# Minibinder mutations on the helical face of a Streptomycetaceae integrase

The binder covers a mostly helical surface of a Streptomycetaceae integrase, where aromatic and aliphatic side chains lie among polar and positively charged ones. It is a 94-residue minibinder that makes contact mainly through helices 1 and 3.

Target sequence, possibly a single domain: MPYAFPDDLLQAQRDWYAAYQQLATTENPSQTTVLRRTLQRLSVRITTHPYWTSIPGHAPAARMALKQQAWEPEQQRWPEEAGS

Starting binder: SDEEEFEEGFEFNLELTRGLAKALRKGDKALYKKLLERKRKNIIRILKIGIRMVKAGKASEEVKTFIYIIIQEVDSEPDPEVQKLIEELLKALQ

This is the structural model for those sequences.
């Protein structure tokens, strides 16, 4: 059974990806500072989310599934909707 | 110092991430694999430094910021060594 993540957790992971991508590409020091603070808040929110208490052992598979679901809707949407 | 070494490792991680994205866009599979291995090794190194700093009570708020970002990035890594280091670091942060 695939994991059924709360909507707020999925959205936090999507926001994390967006901020991380910007941090990896920006050279603006003011933007870098803001992005690091944003990533910190999102990272703490995701890492300490109550959902994980329902998952035995903090298994990396559940963490990977979150990342995949936050990433895959965009990727799945692109291949399926772009057509050929 | 541990703090300087950790911060250099965090910046190197970002550099490797940029390199991975570039290699992916170019379809350079050999470079991508090489950079990924370097990223994994660097992650293990900085996680160990982070644990040392947190346990010694020497991790500043800025360092803790970087620690949480790194943990979130790599907590899906199936390597048992990485997972053990993450668990140890999270315990130390409590």
């Amino acid at each position: 059974m695939p994991y059924a993540f709360p909507d707020d957790l999925l959205q936090a992971q999507r926001d994390w990806y967006a901020a991380y991508q910007q941090l990896a590409t920006t050279e603006n020091p003011s933007q870098t500072t803001v992005l690091r603070r944003t990533l910190q808040r999102l990272s703490v929110r995701i890492t300490t989310h109550p959902y994980w208490t329902s998952i035995p052992g903090h298994a990396p598979a559940a963490r990977m599934a979150l990342k995949q679901q936050a990433w895959e809707p965009e990727q799945q949407r692109w291949p399926e909707e772009a057509g050929s | 110092s541990d703090e300087e070494e950790f911060e250099e490792g965090f910046e190197f991680n970002l550099e490797l991430t940029r390199g991975l994205a570039k290699a992916l866009r170019k379809g350079d599979k050999a470079l991508y694999k090489k950079l990924l291995e370097r990223k994994r090794k660097n992650i293990i190194r900085i996680l160990k430094i982070g644990i040392r700093m947190v346990k010694a009570g020497k991790a500043s708020e800025e360092v803790k910021t970087f620690i949480y970002i790194i943990i979130q990035e790599v907590d899906s890594e199936p390597d048992p060594e990485v997972q053990k280091l993450i668990e140890e670091l999270l315990k130390a942060l409590q």

All structures and binding outcomes here are computed predictions, not measurements. Each mutant is made from, and compared with, the incumbent, meaning the best binder so far.

## Helix 3 and the surface around target Trp16 and Arg36

I69F replaces a helix 3 isoleucine that rests against target Leu39. The predicted binding verdict is favorable, and the mutant becomes the incumbent. Binder Phe69 reaches target Trp16 and Tyr20 as well. Helix 1 loses hydrogen bonds to that tyrosine but gains contacts with target Leu23, Ala24 and Thr32. The ring probably fills an aromatic hollow better than isoleucine does.

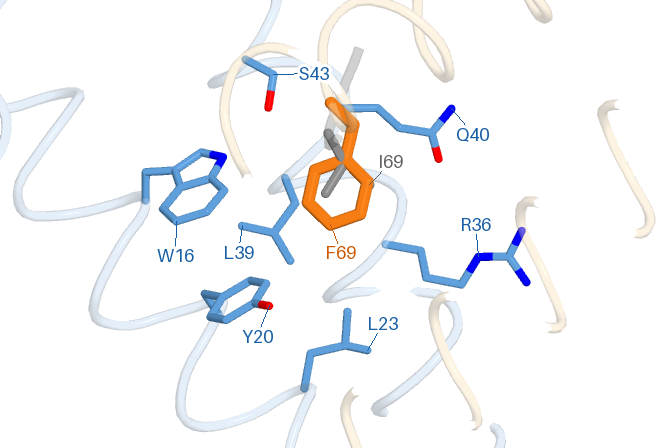
I69F near target Trp16, Tyr20 and Leu39, with the old side chain gray, the new one orange and target residues blue. Here and below, any dashes link polar atoms that lie close in one sampled model; some don't hold up in repeat predictions, and the text doesn't count them.

E11D, Q72L and E87H alter, respectively, a salt bridge to target Arg36, a glutamine hydrogen-bonded to target Gln13, and a contact with target His58. This variant is expected to bind less tightly than the incumbent. The bridge survives and binder His87 adds a hydrogen bond, but binder Leu72, though similarly packed, cannot bond to Gln13. That loss is a plausible cause, but it is not isolated.

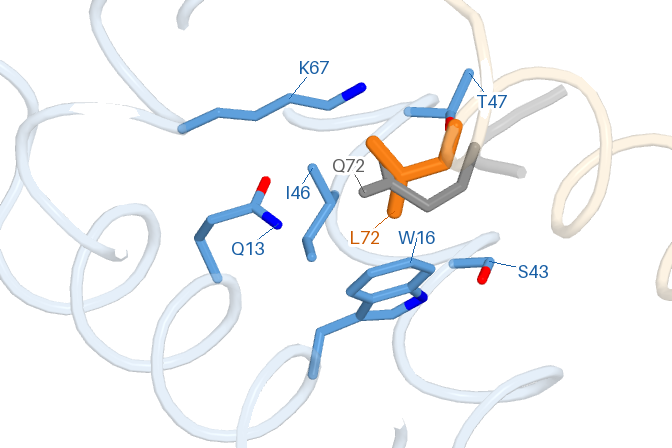
Q72L among target Gln13, Trp16, Ser43 and Ile46.

E11D returns with T17I and F66E, where the old residues touch target Arg36, Tyr20 with Ala24, and Gln40, respectively. The computed binding call is a gain, and all three carry forward. Binder Asp11 and Ile17 keep the same partners, while binder Glu66 forms a salt bridge to Arg36. Better charge pairing, more hydrophobic packing or both may be responsible.

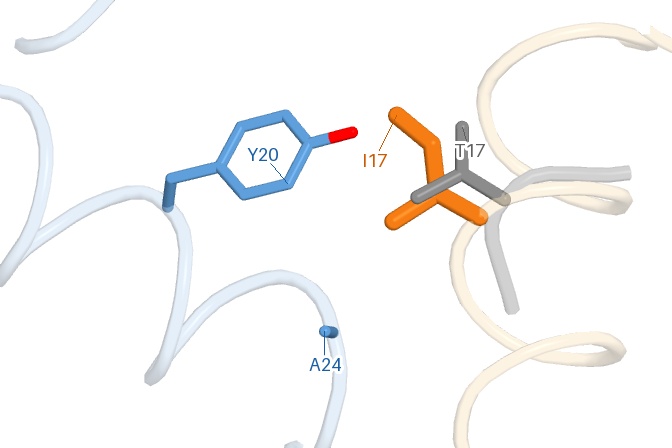
T17I beside target Tyr20 and Ala24.

F69I and Q72S replace the ring lying against target Trp16, Tyr20, Leu39 and Gln40, and the glutamine bonded to target Gln13. Introduced into the incumbent, they produce a large loss in predicted binding. Binder Ile69 loses Trp16 and Gln40, while binder Ser72 gives up target Gln13 and Ile46 and bonds to Thr47. The smaller pair probably leaves this region underfilled.

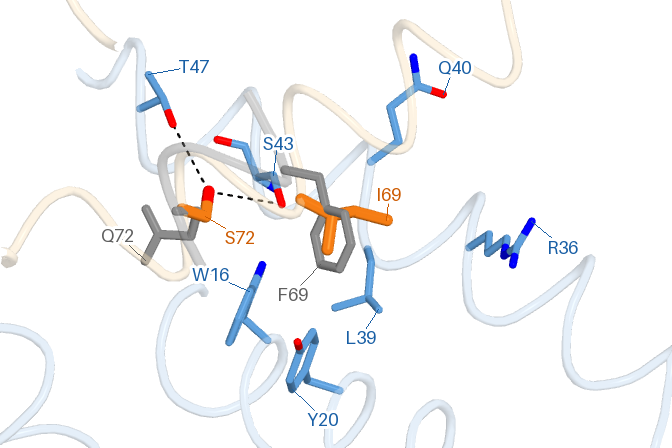
F69I and Q72S near target Trp16, Tyr20, Leu39 and Thr47.

D11E lengthens the helix 1 acid paired with target Arg36. Modelled affinity probably stays level, and the incumbent keeps Asp11. Glutamate makes the same salt bridge, suggesting that either length serves.

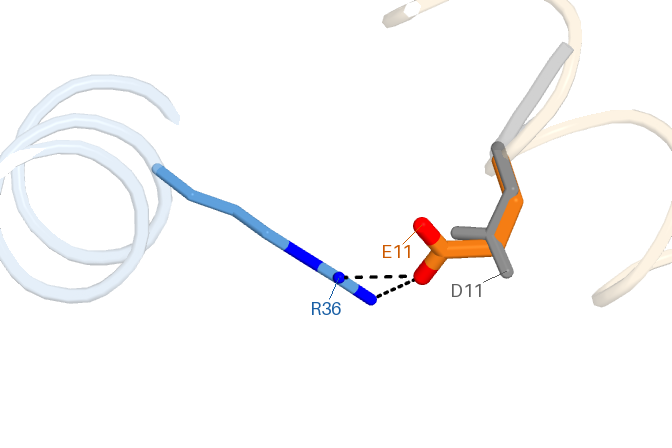
D11E beside target Arg36.

## Helices 1 and 3 around target Tyr20 and Ala24

R18S shortens an arginine that touches target Ala24 and hydrogen-bonds to Thr32 and the Leu23 backbone. The variant is predicted to bind about as well as the incumbent, which stays. Serine only grazes Ala24, so the arginine's bonds apparently add little, perhaps because water can replace them.

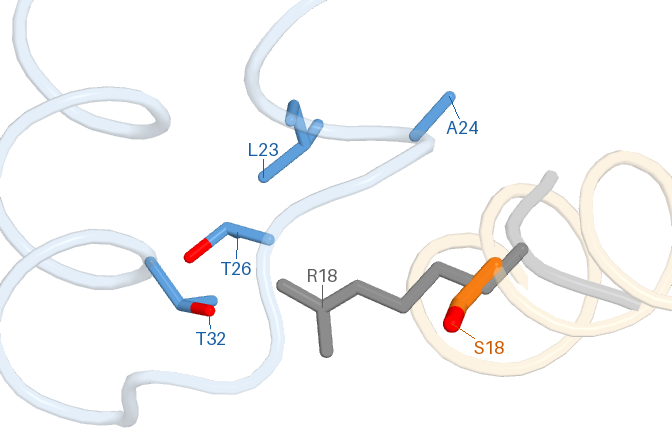
R18S near target Leu23, Ala24 and Thr32.

F69I, now alone, removes the ring from target Trp16, Tyr20, Leu39 and Gln40. The predicted verdict is strongly unfavorable. Isoleucine retains Leu39 and Gln40 but reaches neither aromatic residue. This mutation needs no help from Q72S to cause a large loss, probably because the packing between rings is gone.

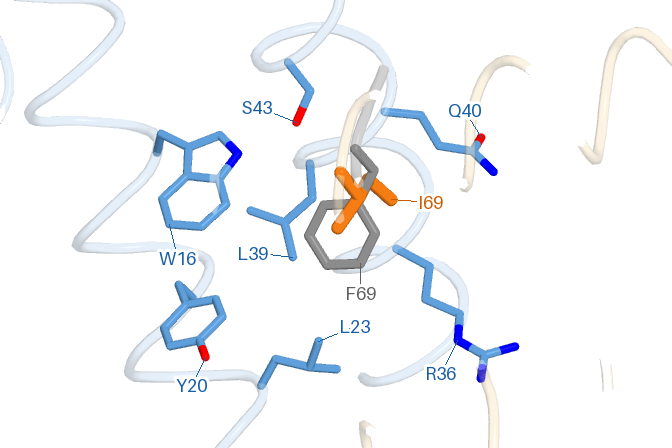
F69I among target Trp16, Tyr20, Leu39 and Gln40.

I17S replaces an isoleucine nestled against target Tyr20 and Ala24. By prediction, the variant should bind less tightly than the incumbent. Serine hydrogen-bonds to Tyr20 but gives up the packing, which suggests that nonpolar bulk is worth more here than a polar bond.

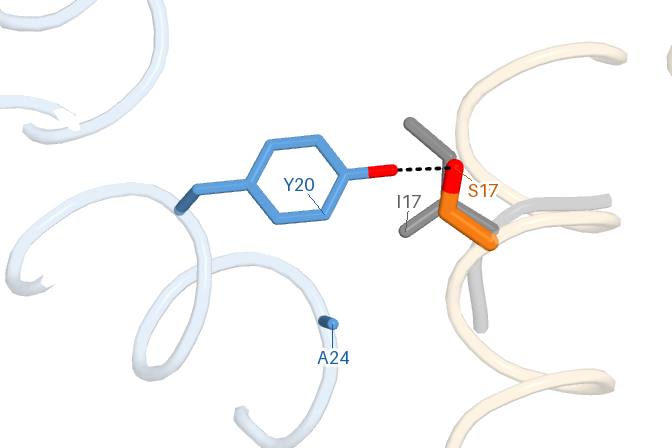
I17S beside target Tyr20 and Ala24.

L14I and S76G change a leucine that skims target Leu23 and Arg36, and a loop serine against target Met64. The computed call is a gain, and both join the incumbent. Binder Ile14 settles against Leu23, while binder Gly76 hardly meets Met64. Binder Asp75 trades its salt bridge with target Lys67 for a backbone hydrogen bond. Snugger packing or a freer loop could explain the gain.

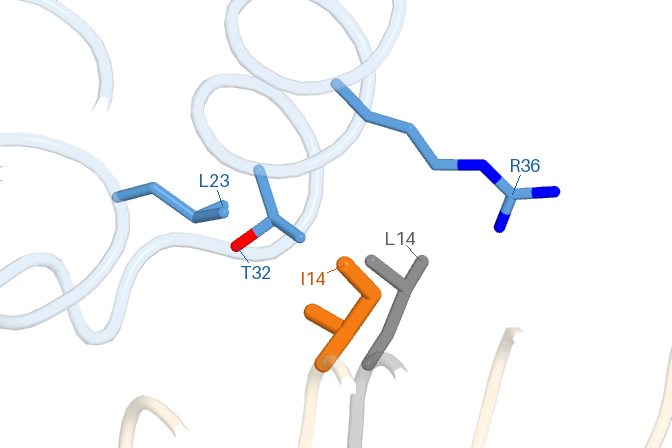
L14I near target Leu23, Thr32 and Arg36.

## The target's Thr26 loop, its neighbors and the Gln40 helix

R18K exchanges an arginine that now touches target Ala24 and bonds to Thr32 and the Thr26 backbone. It produces no net change in predicted binding and is not kept. Lysine reproduces those contacts, as is reasonable for another long, positive side chain.

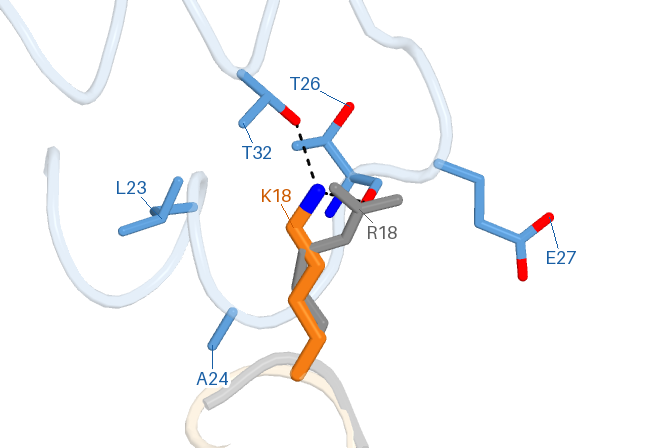
R18K near target Ala24, Thr26 and Thr32.

T65N replaces a helix 3 threonine that hydrogen-bonds to target Gln40 and touches Val44. Computed affinity probably stays level, leaving the incumbent in place. Asparagine keeps only packing against Gln40. New bonds from binder Gln72 and Asp75 to target Thr47 and His58 may compensate, or the threonine's contacts may matter little.

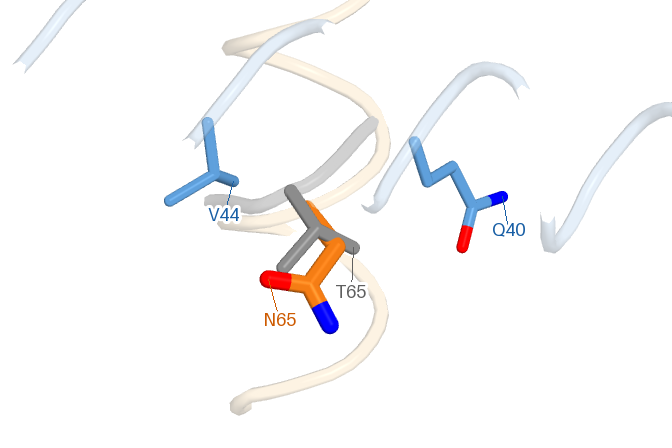
T65N beside target Gln40 and Val44.

R18K and T65L together change the residues bonded to target Thr26 and Thr32, and to target Gln40. The variant is expected to bind about as well as the incumbent, and neither mutation is kept. Lysine adds a bond to the target Leu23 backbone, while leucine simply leans on Gln40. The hydrogen bond from binder position 65 again looks dispensable.

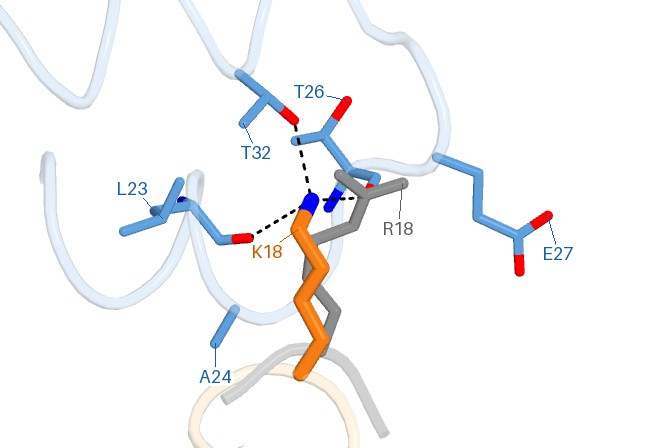
R18K among target Leu23, Ala24, Thr26 and Thr32.

R18K, K22R and Y32F alter that same arginine, a lysine at the fringe of target Glu27, and a helix 2 tyrosine against target Trp78. The predicted call is no change, so the incumbent stands. Binder Lys18 behaves as before, Arg22 forms a salt bridge with target Glu27, and binder Phe32 makes no lasting contact. These peripheral changes may cancel, or each may be minor.

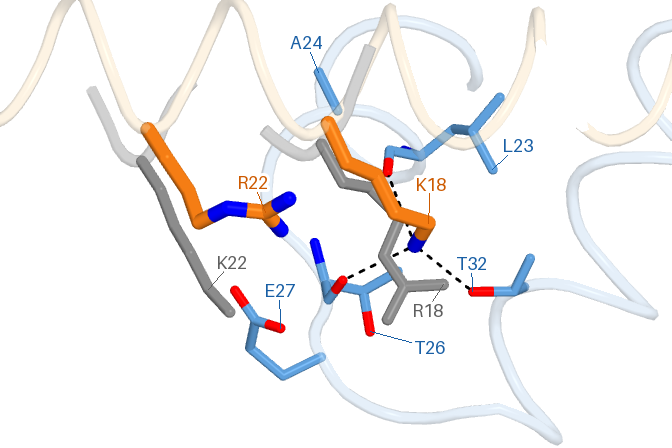
R18K and K22R near target Thr26, Glu27 and Thr32.

I17F enlarges the side chain against target Tyr20 and Ala24. The modelled binding verdict is neutral, and isoleucine stays. The ring also reaches target Leu23, but binder Ala21 loses touch with Ala24. Isoleucine seems to supply enough nonpolar surface already.

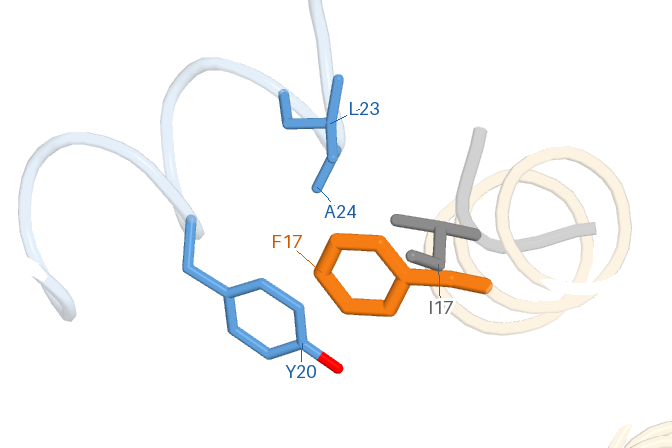
I17F beside target Tyr20, Leu23 and Ala24.

## Helix 3 across target Gln13, Trp16 and Tyr20

E62D, E66K and Q72E change an acid loosely near target Arg36 and Gln40, an acid paired with Arg36, and the glutamine bonded to target Gln13. This variant is expected to bind less tightly than the incumbent. Binder Asp62 remains marginal and Glu72 keeps the glutamine's contacts, but binder Lys66 puts positive charge beside Arg36. Repulsion is a likely contributor, although burying an acid at position 72 could also cost.

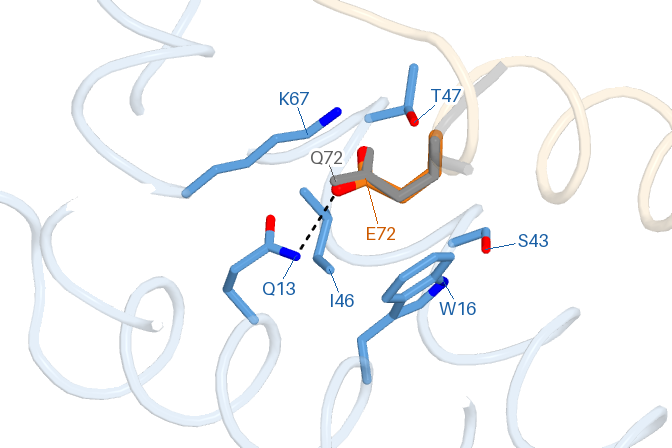
Q72E among target Gln13, Trp16, Ser43 and Ile46.

F69E substitutes an acid for the ring contacting target Trp16, Tyr20, Leu39 and Gln40. The computed binding call is a loss. Glutamate misses both aromatic residues, and binder Asp11 loses its bridge to target Arg36. Missing ring packing again fits, though the contacts do not clearly explain why the drop is smaller than for F69I.

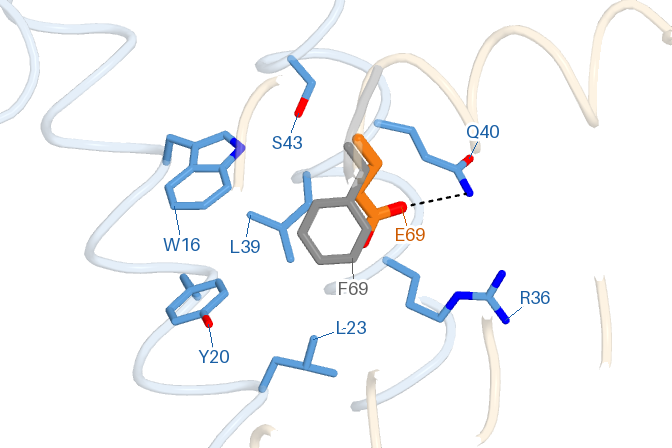
F69E near target Trp16, Tyr20, Leu39 and Gln40.

R18D, Q72D and E73L replace the arginine by the target's Thr26 loop, the glutamine at target Gln13, and a glutamate that lies against target Trp16 and hydrogen-bonds to Tyr20. Introduced into the incumbent, they produce a large loss in predicted binding. The binder cannot be placed reliably, so there are no contacts to explain the result or single out a mutation.

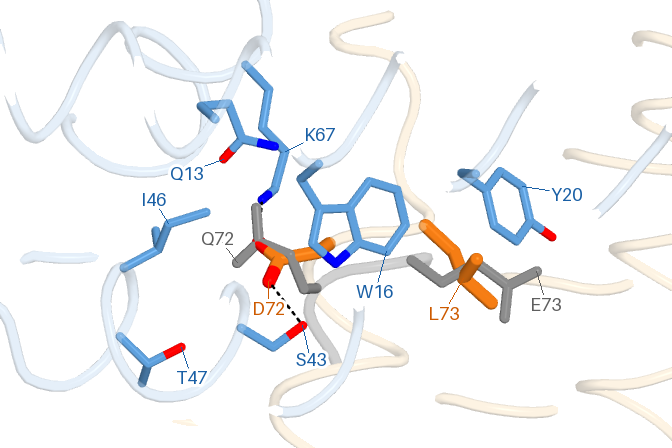
Q72D and E73L with target Gln13, Trp16 and Tyr20.

D11Y, F69Y and Q72Y put tyrosines in place of the acid paired with target Arg36, the ring against target Trp16 and Tyr20, and the glutamine at target Gln13. Modelled affinity probably sinks far below the incumbent's. Binder Tyr11 touches Arg36 without a salt bridge, binder Tyr69 loses Tyr20, and binder Tyr72 keeps the Gln13 bond but loses target Ser43. Crowding and lost charge pairing may both contribute.

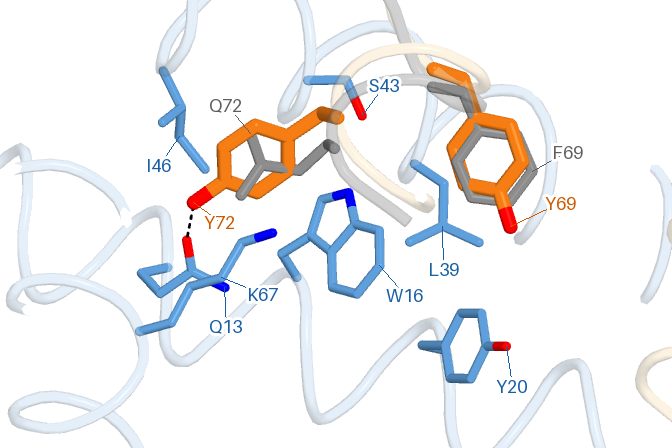
F69Y and Q72Y among target Gln13, Trp16, Tyr20 and Leu39.

## The whole interface

The best design carries E11D, L14I, T17I, F66E, I69F and S76G. It has a confidently modelled interface and is predicted to bind far better than the starting binder.

Final binder: SDEEEFEEGFDFNIELIRGLAKALRKGDKALYKKLLERKRKNIIRILKIGIRMVKAGKASEEVKTEIYFIIQEVDGEPDPEVQKLIEELLKALQ

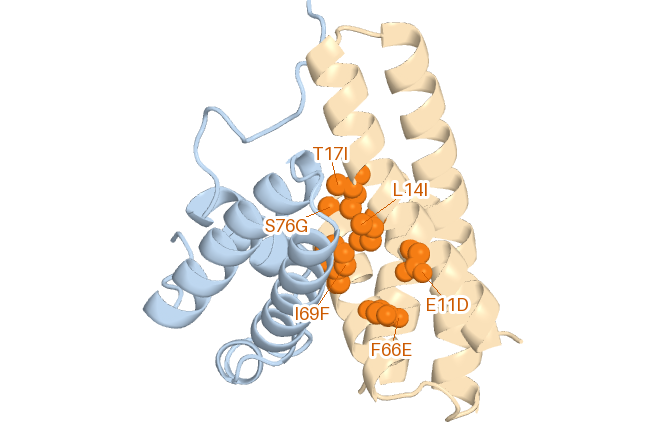
The final complex, with the target pale blue, the binder pale orange and side chains that differ from the start as orange spheres.

The predictions most clearly favor phenylalanine at binder position 69, against target Trp16, Tyr20 and Leu39, and a sizeable nonpolar residue, isoleucine or phenylalanine, at position 17 against target Tyr20 and Ala24. They also favor acids at binder positions 11 and 66 beside target Arg36, binder Ile14 together with Gly76, and keeping binder Gln72 and Glu73, although that evidence comes from combined mutations.

Binder positions 18 and 65 tolerate the single substitutions tried, and extra polar contacts at the rim bring no clear predicted benefit. The predictions argue against isoleucine or glutamate at 69 and serine at 17. With less certainty about the individual mutations, they also disfavor positive charge facing target Arg36 and tyrosines at 11, 69 and 72 together.